The target is a GIY-YIG domain-containing protein, or possibly one domain of it: MEYFVYIIYSQTLDRYYIGHYQNIEERIQRHNQGNGASYTKKAKDWELRYTEAFDTRAEANQRELSIKKKKSRKYIEWIIANNNHE

The starting binder is an antibody Fv: VH: EVQLVESGGGLVQPGGSLRLSCAASGLSIRRNIMSWVRQAPGKGLEWVSVFRGSSYTNNADSVKGRFTISRDNSKNTLYLQMNSLRAEDTAVYYCARIAGAGAMGVWGQGTTVTVSS VL: DIQMTQSPSSLSASVGDRVTITCRASQSVRTLLNWYQQKPGKAPKLLIYAASRLQSGVPSRFSGSGSGTDFTLTISSLQPEDFAIYYCQEGNLLPLRFTFGPGTKVDIK

Predicted complex (target, then binder):
Amino acid sequence: MEYFVYIIYSQTLDRYYIGHYQNIEERIQRHNQGNGASYTKKAKDWELRYTEAFDTRAEANQRELSIKKKKSRKYIEWIIANNNHE
Amino acid sequence: EVQLVESGGGLVQPGGSLRLSCAASGLSIRRNIMSWVRQAPGKGLEWVSVFRGSSYTNNADSVKGRFTISRDNSKNTLYLQMNSLRAEDTAVYYCARIAGAGAMGVWGQGTTVTVSS
Amino acid sequence: DIQMTQSPSSLSASVGDRVTITCRASQSVRTLLNWYQQKPGKAPKLLIYAASRLQSGVPSRFSGSGSGTDFTLTISSLQPEDFAIYYCQEGNLLPLRFTFGPGTKVDIK
């Protein structure tokens, strides 16, 4: 069983949201239905921009928190970018 | 530096089988969405197959039931098992890493599969 | 499935020209549209991702625009090294299924 960090984007809000979950499809559907999170209720056009797989929930949670702690849109965009490095 | 290196291409008769390999270095195939893309001689690019996470796969309709994507995380290698090969499967086969917005930013050099009598 | 078309299928242009290539999806792909350049005998190279984001290492003369079903790749000042075939690709991650456009061949006069 795997855990995913995901980054979704709303064109309406011009905003990113970061989370982790086991079933990405179900989670994003809930965001777009207004049942995901308080922040994501503001839009219904969330699209999946990025995923990263982990073996444990703790690893995925740690990754999510590290991304959020940067508080940087540029950093989120760098993560999404298709560069040759990990 | 990041590299993807395909191997296992060759000449095979219709109805035959072949297994392609894609060895990765500088990136972990376990943590990435990986894909096969092919290009028939003089033709455009065609997505073939994708692998995400531990077990999620999807195949193009043109190869469904005949091709199987798999990986070995301990060898950092992606595979494409191709069965019941047809002349129209003749192509250069690339492996690629899928990242942001479903874009393929890292590609191998390709391996050539020729299906002919 | 999403069908992708590109226009024109081929073109010839001079060094310094502004070149515009269009891509149309049969249904909305939002901003999940990517552009590639492919030179003879080489693997494709990503130019633009998420409709308008320039890939690292790609010259700034390349730009992308559009959302929904209609997208454009622009080369502001064509260079001799831009002789290639250009592909668009829809990049939906849900479900993981991808479609390339048929390609646009750019010849330098």

The site spans a target strand running from Glu47 to Phe54, nearby helices carrying Glu25 and Glu77 to Asn82, and both ends of the chain. Antibody residues are marked heavy or light and numbered sequentially along each chain; unmarked residues belong to the target. Every structure and binding effect here is computed, not measured.

The first mutant is heavy p.Asn32Asp, in CDR-H1, where the asparagine only grazes Glu86. Predicted target binding is preserved. The aspartate hydrogen-bonds to Asn83, but heavy Ser28 loses its bond to Glu86, perhaps an even trade. The parent sequence, meaning the best design so far, stays.

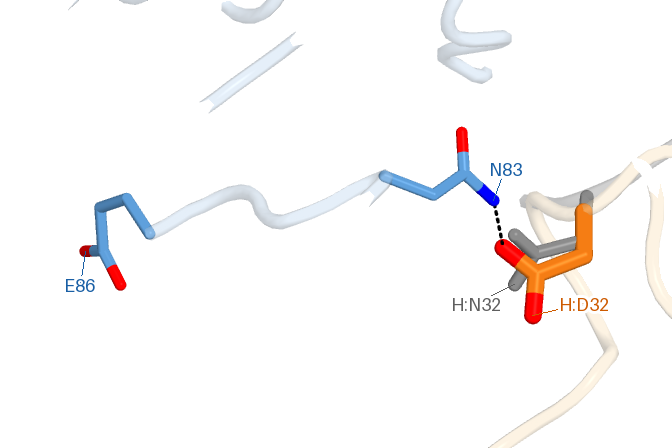
Heavy p.Asn32Asp near Asn83 and Glu86, with the old side chain gray, the new one orange and target residues blue. Dashes in these pictures mark polar contacts in a single prediction; the text counts only contacts that most of the models share.

Heavy p.Ala99Asn changes a CDR-H3 residue with no lasting target contact. Predicted binding goes up, and this becomes the parent sequence. The new amide hydrogen-bonds to the Ala81 backbone, something a methyl group cannot do, which probably helps secure the loop against the helix end.

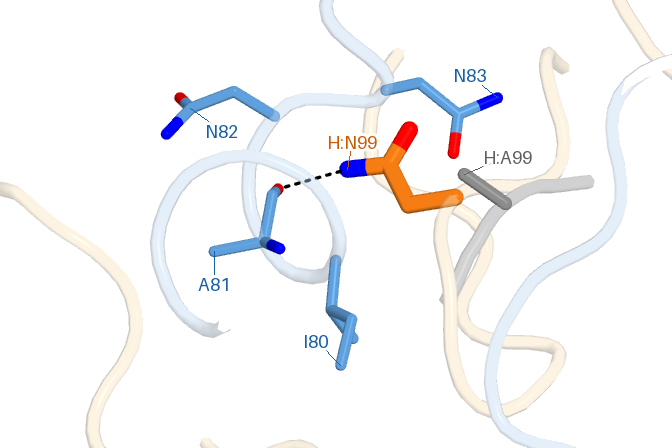
Heavy p.Ala99Asn with Ile80, Ala81, Asn82 and Asn83.

Next come heavy p.Arg97Gln, heavy p.Ile98Thr and light p.Leu94Glu. The arginine bonds to the Asn82 backbone, the isoleucine brushes Asn83, and the CDR-L3 leucine rests on Ile24, Glu25 and Leu48. Against the parent sequence, predicted affinity comes out far behind, with no reliable pose. A carboxylate among greasy residues and beside Glu25 is one plausible cause.

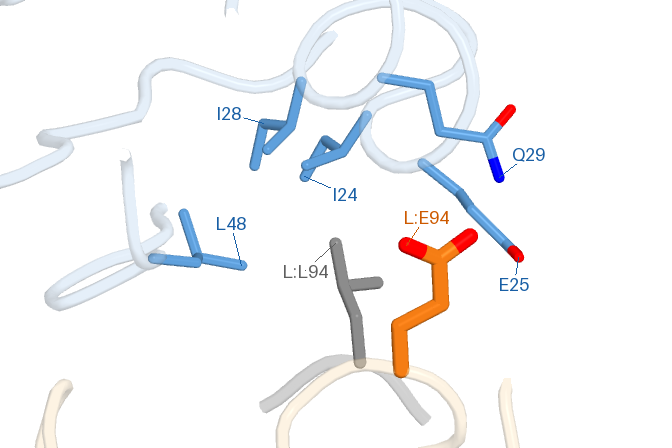
Light p.Leu94Glu laid onto the earlier pose, near Ile24, Glu25 and Leu48.

Heavy p.Arg97Lys revisits that arginine, alongside light p.Leu32Arg, which touches Glu47, and light p.Tyr49Ile, a framework position against Ala81. The prediction is affinity parity, so none is kept. The lysine bonds to the Asn83 backbone, the new arginine forms a salt bridge with Glu47, and the isoleucine meets Ile80 and Ala81. Small losses elsewhere may offset these contacts.

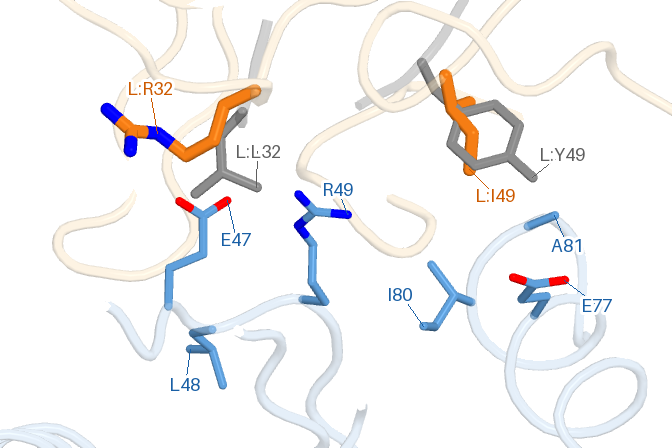
Light p.Tyr49Ile and p.Leu32Arg with Glu47, Ile80 and Ala81.

Another mutant combines heavy p.Asn99Tyr, light p.Tyr49Lys and light p.Leu93Ile. The first two original residues contact Ala81, while the leucine lies against Leu48 and Arg49. Under these changes, the modelled interface becomes far weaker, and no convincing pose emerges. Swapping the bonding amide for a bulky ring could hurt, but so could either companion.

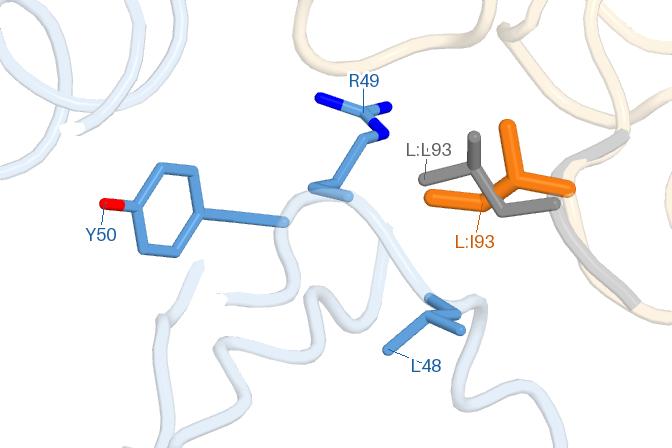
Light p.Leu93Ile beside Leu48, Arg49 and Tyr50.

Heavy p.Gly53Asn and p.Ser54Lys alter CDR-H2, where the glycine skims Glu2 and Ala53 and the serine hydrogen-bonds to Glu2. Light p.Thr31Glu replaces a partner of Gln11, Glu47 and Arg49. Once all three are in, expected affinity is much lower. The asparagine bonds to Glu2 and the glutamate pairs with Arg49, but the lysine finds no steady partner and light position 31 lets go of Glu47. The lost hydrogen bonds may outweigh the new ones.

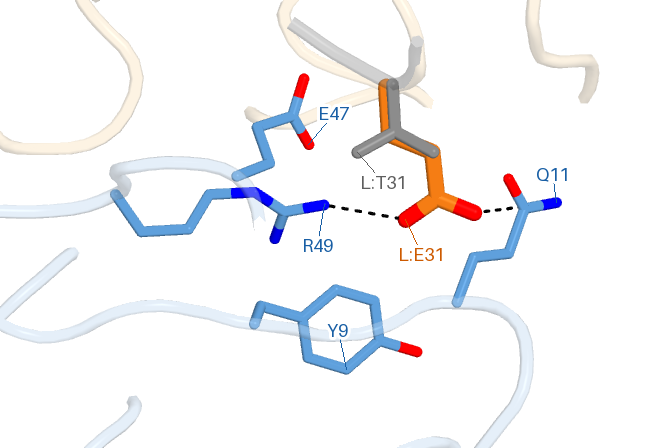
Light p.Thr31Glu with Gln11, Glu47 and Arg49.

Heavy p.Gly100Ser, at a backbone-to-backbone bond with Ile80, is paired with light p.Leu94Glu, again at the patch of Ile24, Glu25 and Leu48. Predicted target binding is greatly diminished, without a dependable pose. The glutamate has now been in two such mutants, though never alone, and the serine might also crowd a close backbone approach.

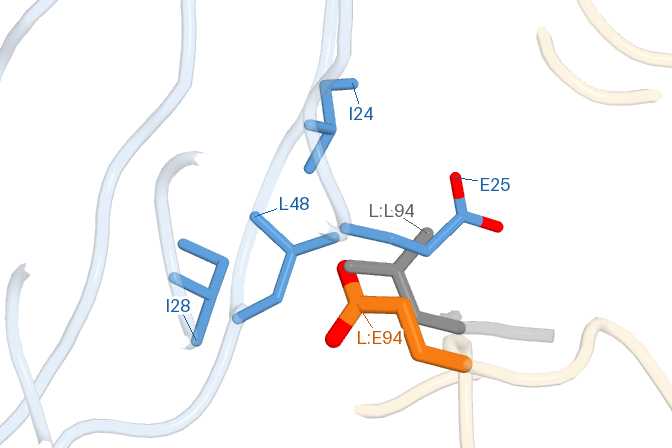
Light p.Leu94Glu facing Ile24, Glu25, Ile28 and Leu48.

Light p.Tyr49Leu, p.Ala50Ile and p.Leu93Phe change residues that respectively touch Ala81, graze Arg49, and lean on Leu48 and Arg49. Computed binding stays put, as does the parent sequence. The leucine keeps Ala81, the isoleucine meets Arg49, and the ring spreads over Leu48, Tyr50 and Thr51. Light Thr31 loses contacts, possibly cancelling the extra packing.

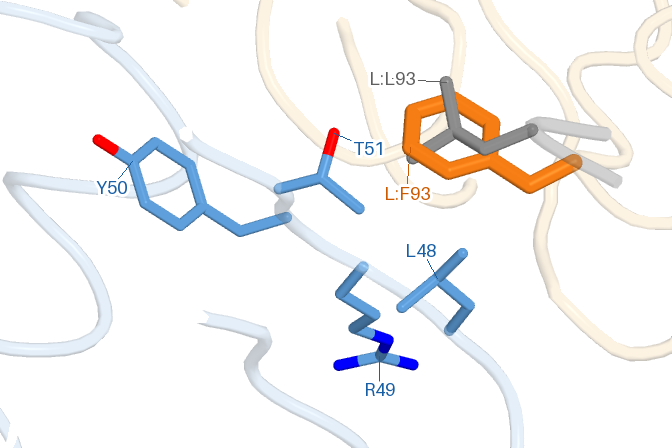
Light p.Leu93Phe with Leu48, Arg49, Tyr50 and Thr51.

Heavy p.Ile33Val trims a residue just within reach of Thr51, and light p.Pro95Leu replaces one with no steady contact. This mutant comes out ahead in predicted affinity, and both changes carry forward. Neither new side chain adds a contact. However, heavy Arg31 gains a backbone bond with Ala53, and heavy Arg52 moves from Phe4 to Ile24 and a salt bridge with Glu25, suggesting that the loops settle differently.

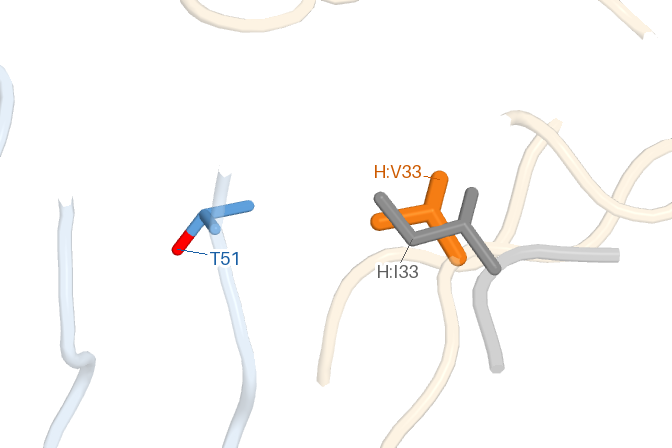
Heavy p.Ile33Val beside Thr51.

Heavy p.Asn99Ala removes the amide bonded to Ala81. With it come light p.Arg30Gly, whose arginine bonds to the Asp45 and Trp46 backbone, and light p.Gln55Glu, at the fringe of Ala81. The result is predicted parity, and the parent sequence stands. All three replacements make only glancing contact, while light Thr31 and light Ala50 gain interactions. These may compensate; either way, the amide appears dispensable in this combination.

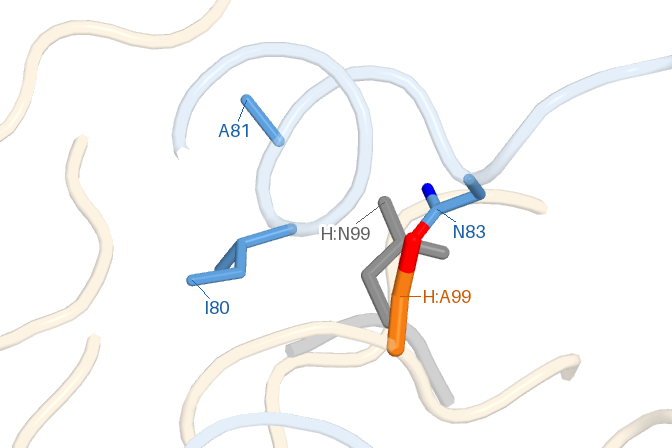
Heavy p.Asn99Ala near Ile80, Ala81 and Asn83.

The next mutant carries heavy p.Met104Ile, at a position without steady contact, light p.Tyr49Ser, against Ala81, and light p.Arg53Tyr. That CDR-L2 arginine pairs with Glu77 but sits close to the positive Arg49 and Arg73. The interface is predicted to become stronger, and all three enter the parent sequence. The new tyrosine lies on Glu77 and Ala81, the serine scarcely reaches Ala81, and the isoleucine makes no lasting contact. Relief of repulsion and a ring fitted against the helix are plausible reasons, though no change is tested alone.

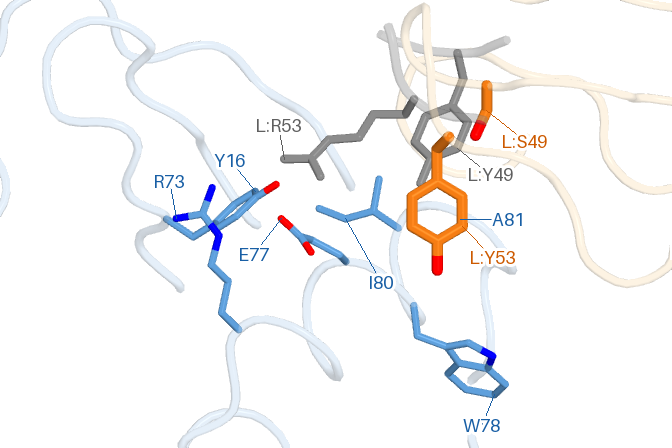
Light p.Arg53Tyr and p.Tyr49Ser with Arg73, Glu77, Ile80 and Ala81.

Heavy p.Asn32Leu replaces a residue now hydrogen-bonded to Asn83 and His85. It accompanies heavy p.Tyr56Phe, against Phe4 and Glu25, and light p.Leu93Val, against Leu48. With these in place, predicted affinity is far lower. The pose shifts: the leucine merely touches His85, the phenylalanine moves to Glu2, and the valine leaves Leu48. Heavy Arg31 loses Glu52, Ala53 and Phe54, so the original residues may help hold the antibody in register.

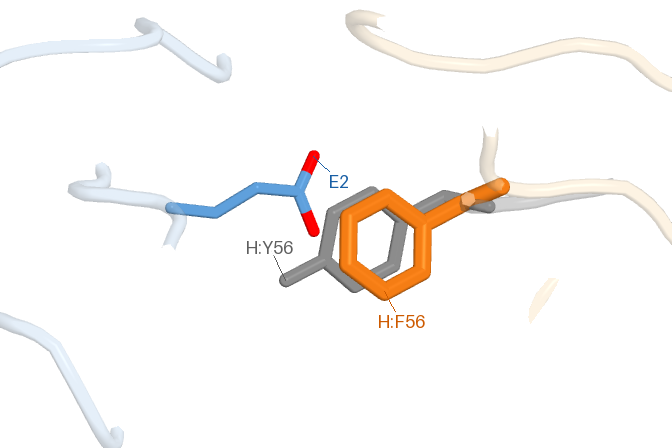
Heavy p.Tyr56Phe near Glu2, with the old binder laid onto the new pose.

Heavy p.Gly53Val enlarges a residue grazing Glu2 and Phe4, heavy p.Asn99Asp alters the contact with Ala81 and Asn83, and light p.Tyr53Phe removes the hydroxyl from the ring on Glu77 and Ala81. Modelled target binding is sharply diminished. The valine presses on Glu2 and Ala53, while the other two lose Ala81; aspartate cannot donate a hydrogen bond as the amide does. Heavy Arg31 also loses its Ala53 bond, perhaps displaced by the valine.

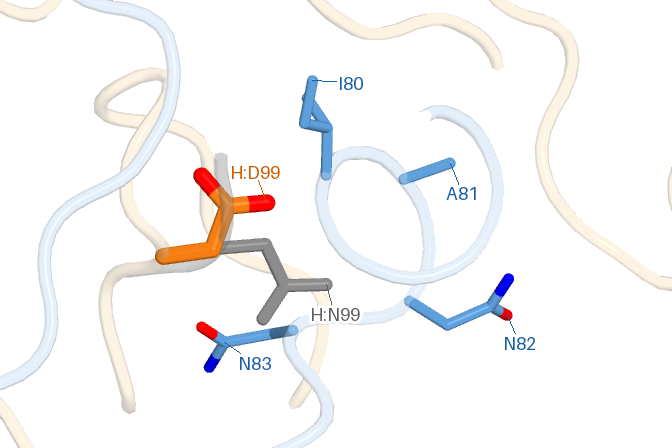
Heavy p.Asn99Asp with Ile80, Ala81, Asn82 and Asn83.

Light p.Arg30Ile comes alone, at a CDR-L1 residue now bonded to the Asp45 backbone and salt-bridged to Glu47. Predicted binding goes down. Isoleucine still touches Glu47 but makes neither polar link. Since glycine was tolerated in an earlier combination, the cost may depend on context, or on putting a branched, greasy group against an acid.

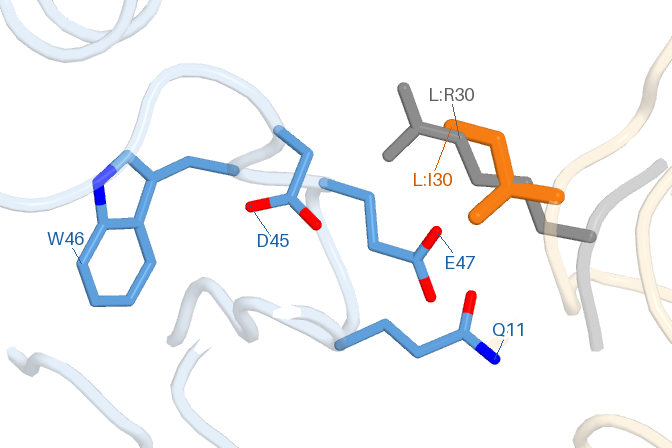
Light p.Arg30Ile with Asp45, Trp46 and Glu47.

Heavy p.Gly53Glu and p.Gly100Asp replace two glycines, one near Glu2 and Phe4, the other bonded through its backbone to Ile80 and Asn83. Computed affinity falls far behind the parent sequence, and no trustworthy pose is found. Both positions may lack room for a side chain, and the glutamate could also repel Glu2.

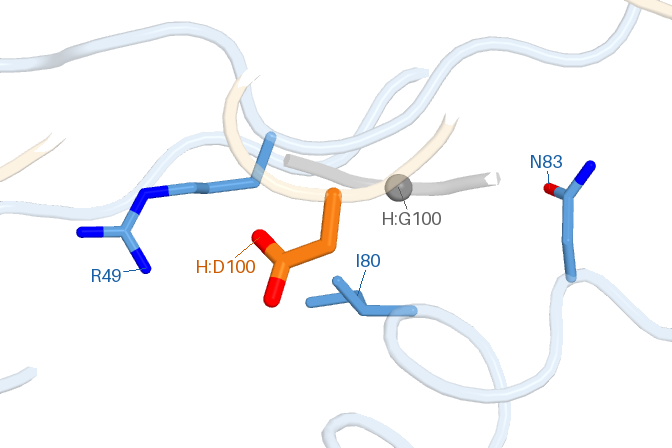
Heavy p.Gly100Asp near Arg49, Ile80 and Asn83.

Heavy p.Arg31Lys changes the residue that pairs with Glu52, bonds to Ala53 and lies against Phe54 and His85. Joining it are heavy p.Asn32Arg, at the Asn83 and His85 bonds, and heavy p.Ser54Asp, at Glu2. The prediction is an affinity loss. The lysine keeps the backbone bond, and the new arginine takes over the Glu52 salt bridge. But the aspartate puts negative charge beside Glu2, and contacts with Asn83 fall away; either could explain the drop.

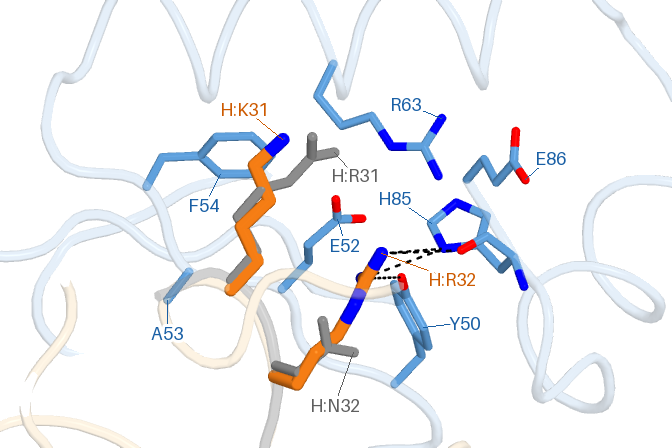
Heavy p.Arg31Lys and p.Asn32Arg with Glu52, Ala53, Phe54 and His85.

Heavy p.Arg31Tyr changes that same arginine, together with heavy p.Tyr56Phe, against Phe4 and Glu25, and light p.Arg30Met, at Asp45 and Glu47. Under these changes, the predicted interface becomes much weaker. The tyrosine retains only His85, the phenylalanine hardly reaches Phe4, and the methionine touches Glu47 without pairing with it. Stripping positive charge from an acidic surface probably contributes.

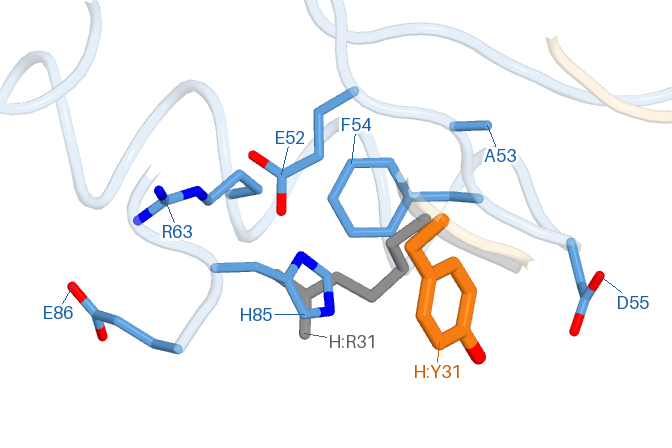
Heavy p.Arg31Tyr with Glu52, Ala53, Phe54 and His85.

The best design carries heavy p.Ile33Val, p.Ala99Asn and p.Met104Ile with light p.Tyr49Ser, p.Arg53Tyr and p.Pro95Leu. It has a confidently modelled interface and is predicted to bind far better than the start: VH: EVQLVESGGGLVQPGGSLRLSCAASGLSIRRNVMSWVRQAPGKGLEWVSVFRGSSYTNNADSVKGRFTISRDNSKNTLYLQMNSLRAEDTAVYYCARINGAGAIGVWGQGTTVTVSS VL: DIQMTQSPSSLSASVGDRVTITCRASQSVRTLLNWYQQKPGKAPKLLISAASYLQSGVPSRFSGSGSGTDFTLTISSLQPEDFAIYYCQEGNLLLLRFTFGPGTKVDIK

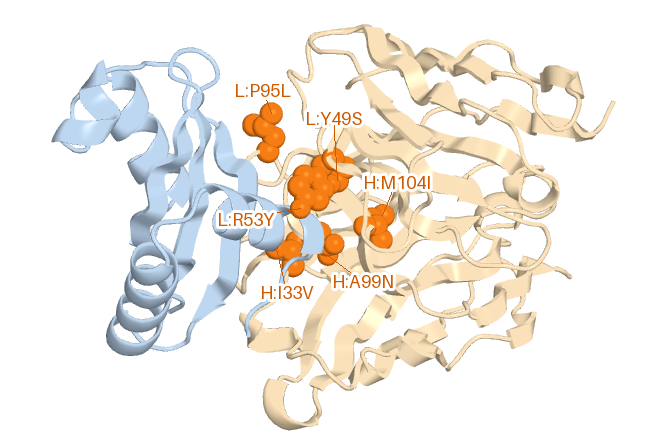
The final complex, with the target pale blue, the binder pale orange and changed side chains as orange spheres.

The predictions favor arginines facing this target's acids: heavy 30 at Asp55, heavy 31 at Glu52, heavy 52 at Glu25, heavy 71 at Glu2 and light 30 at Glu47. Near Arg49 and Arg73, they favor a neutral tyrosine at light 53, with serine beside it at light 49. Small hydrogen-bonding residues suit heavy 32, 54 and 99, while the backbones of heavy Gly100 and heavy Ala101 fasten CDR-H3 to Ile80 and Arg49. Hydrophobic side chains at light 93 and 94 cover Leu48, and heavy Tyr56 covers Phe4.

The predictions disfavor isoleucine at light 30. With less certainty, because these changes always come with others, they also argue against acids facing Glu2 or Glu25, removing the hydroxyl of heavy Tyr56, and replacing the glycines at heavy 53 and 100.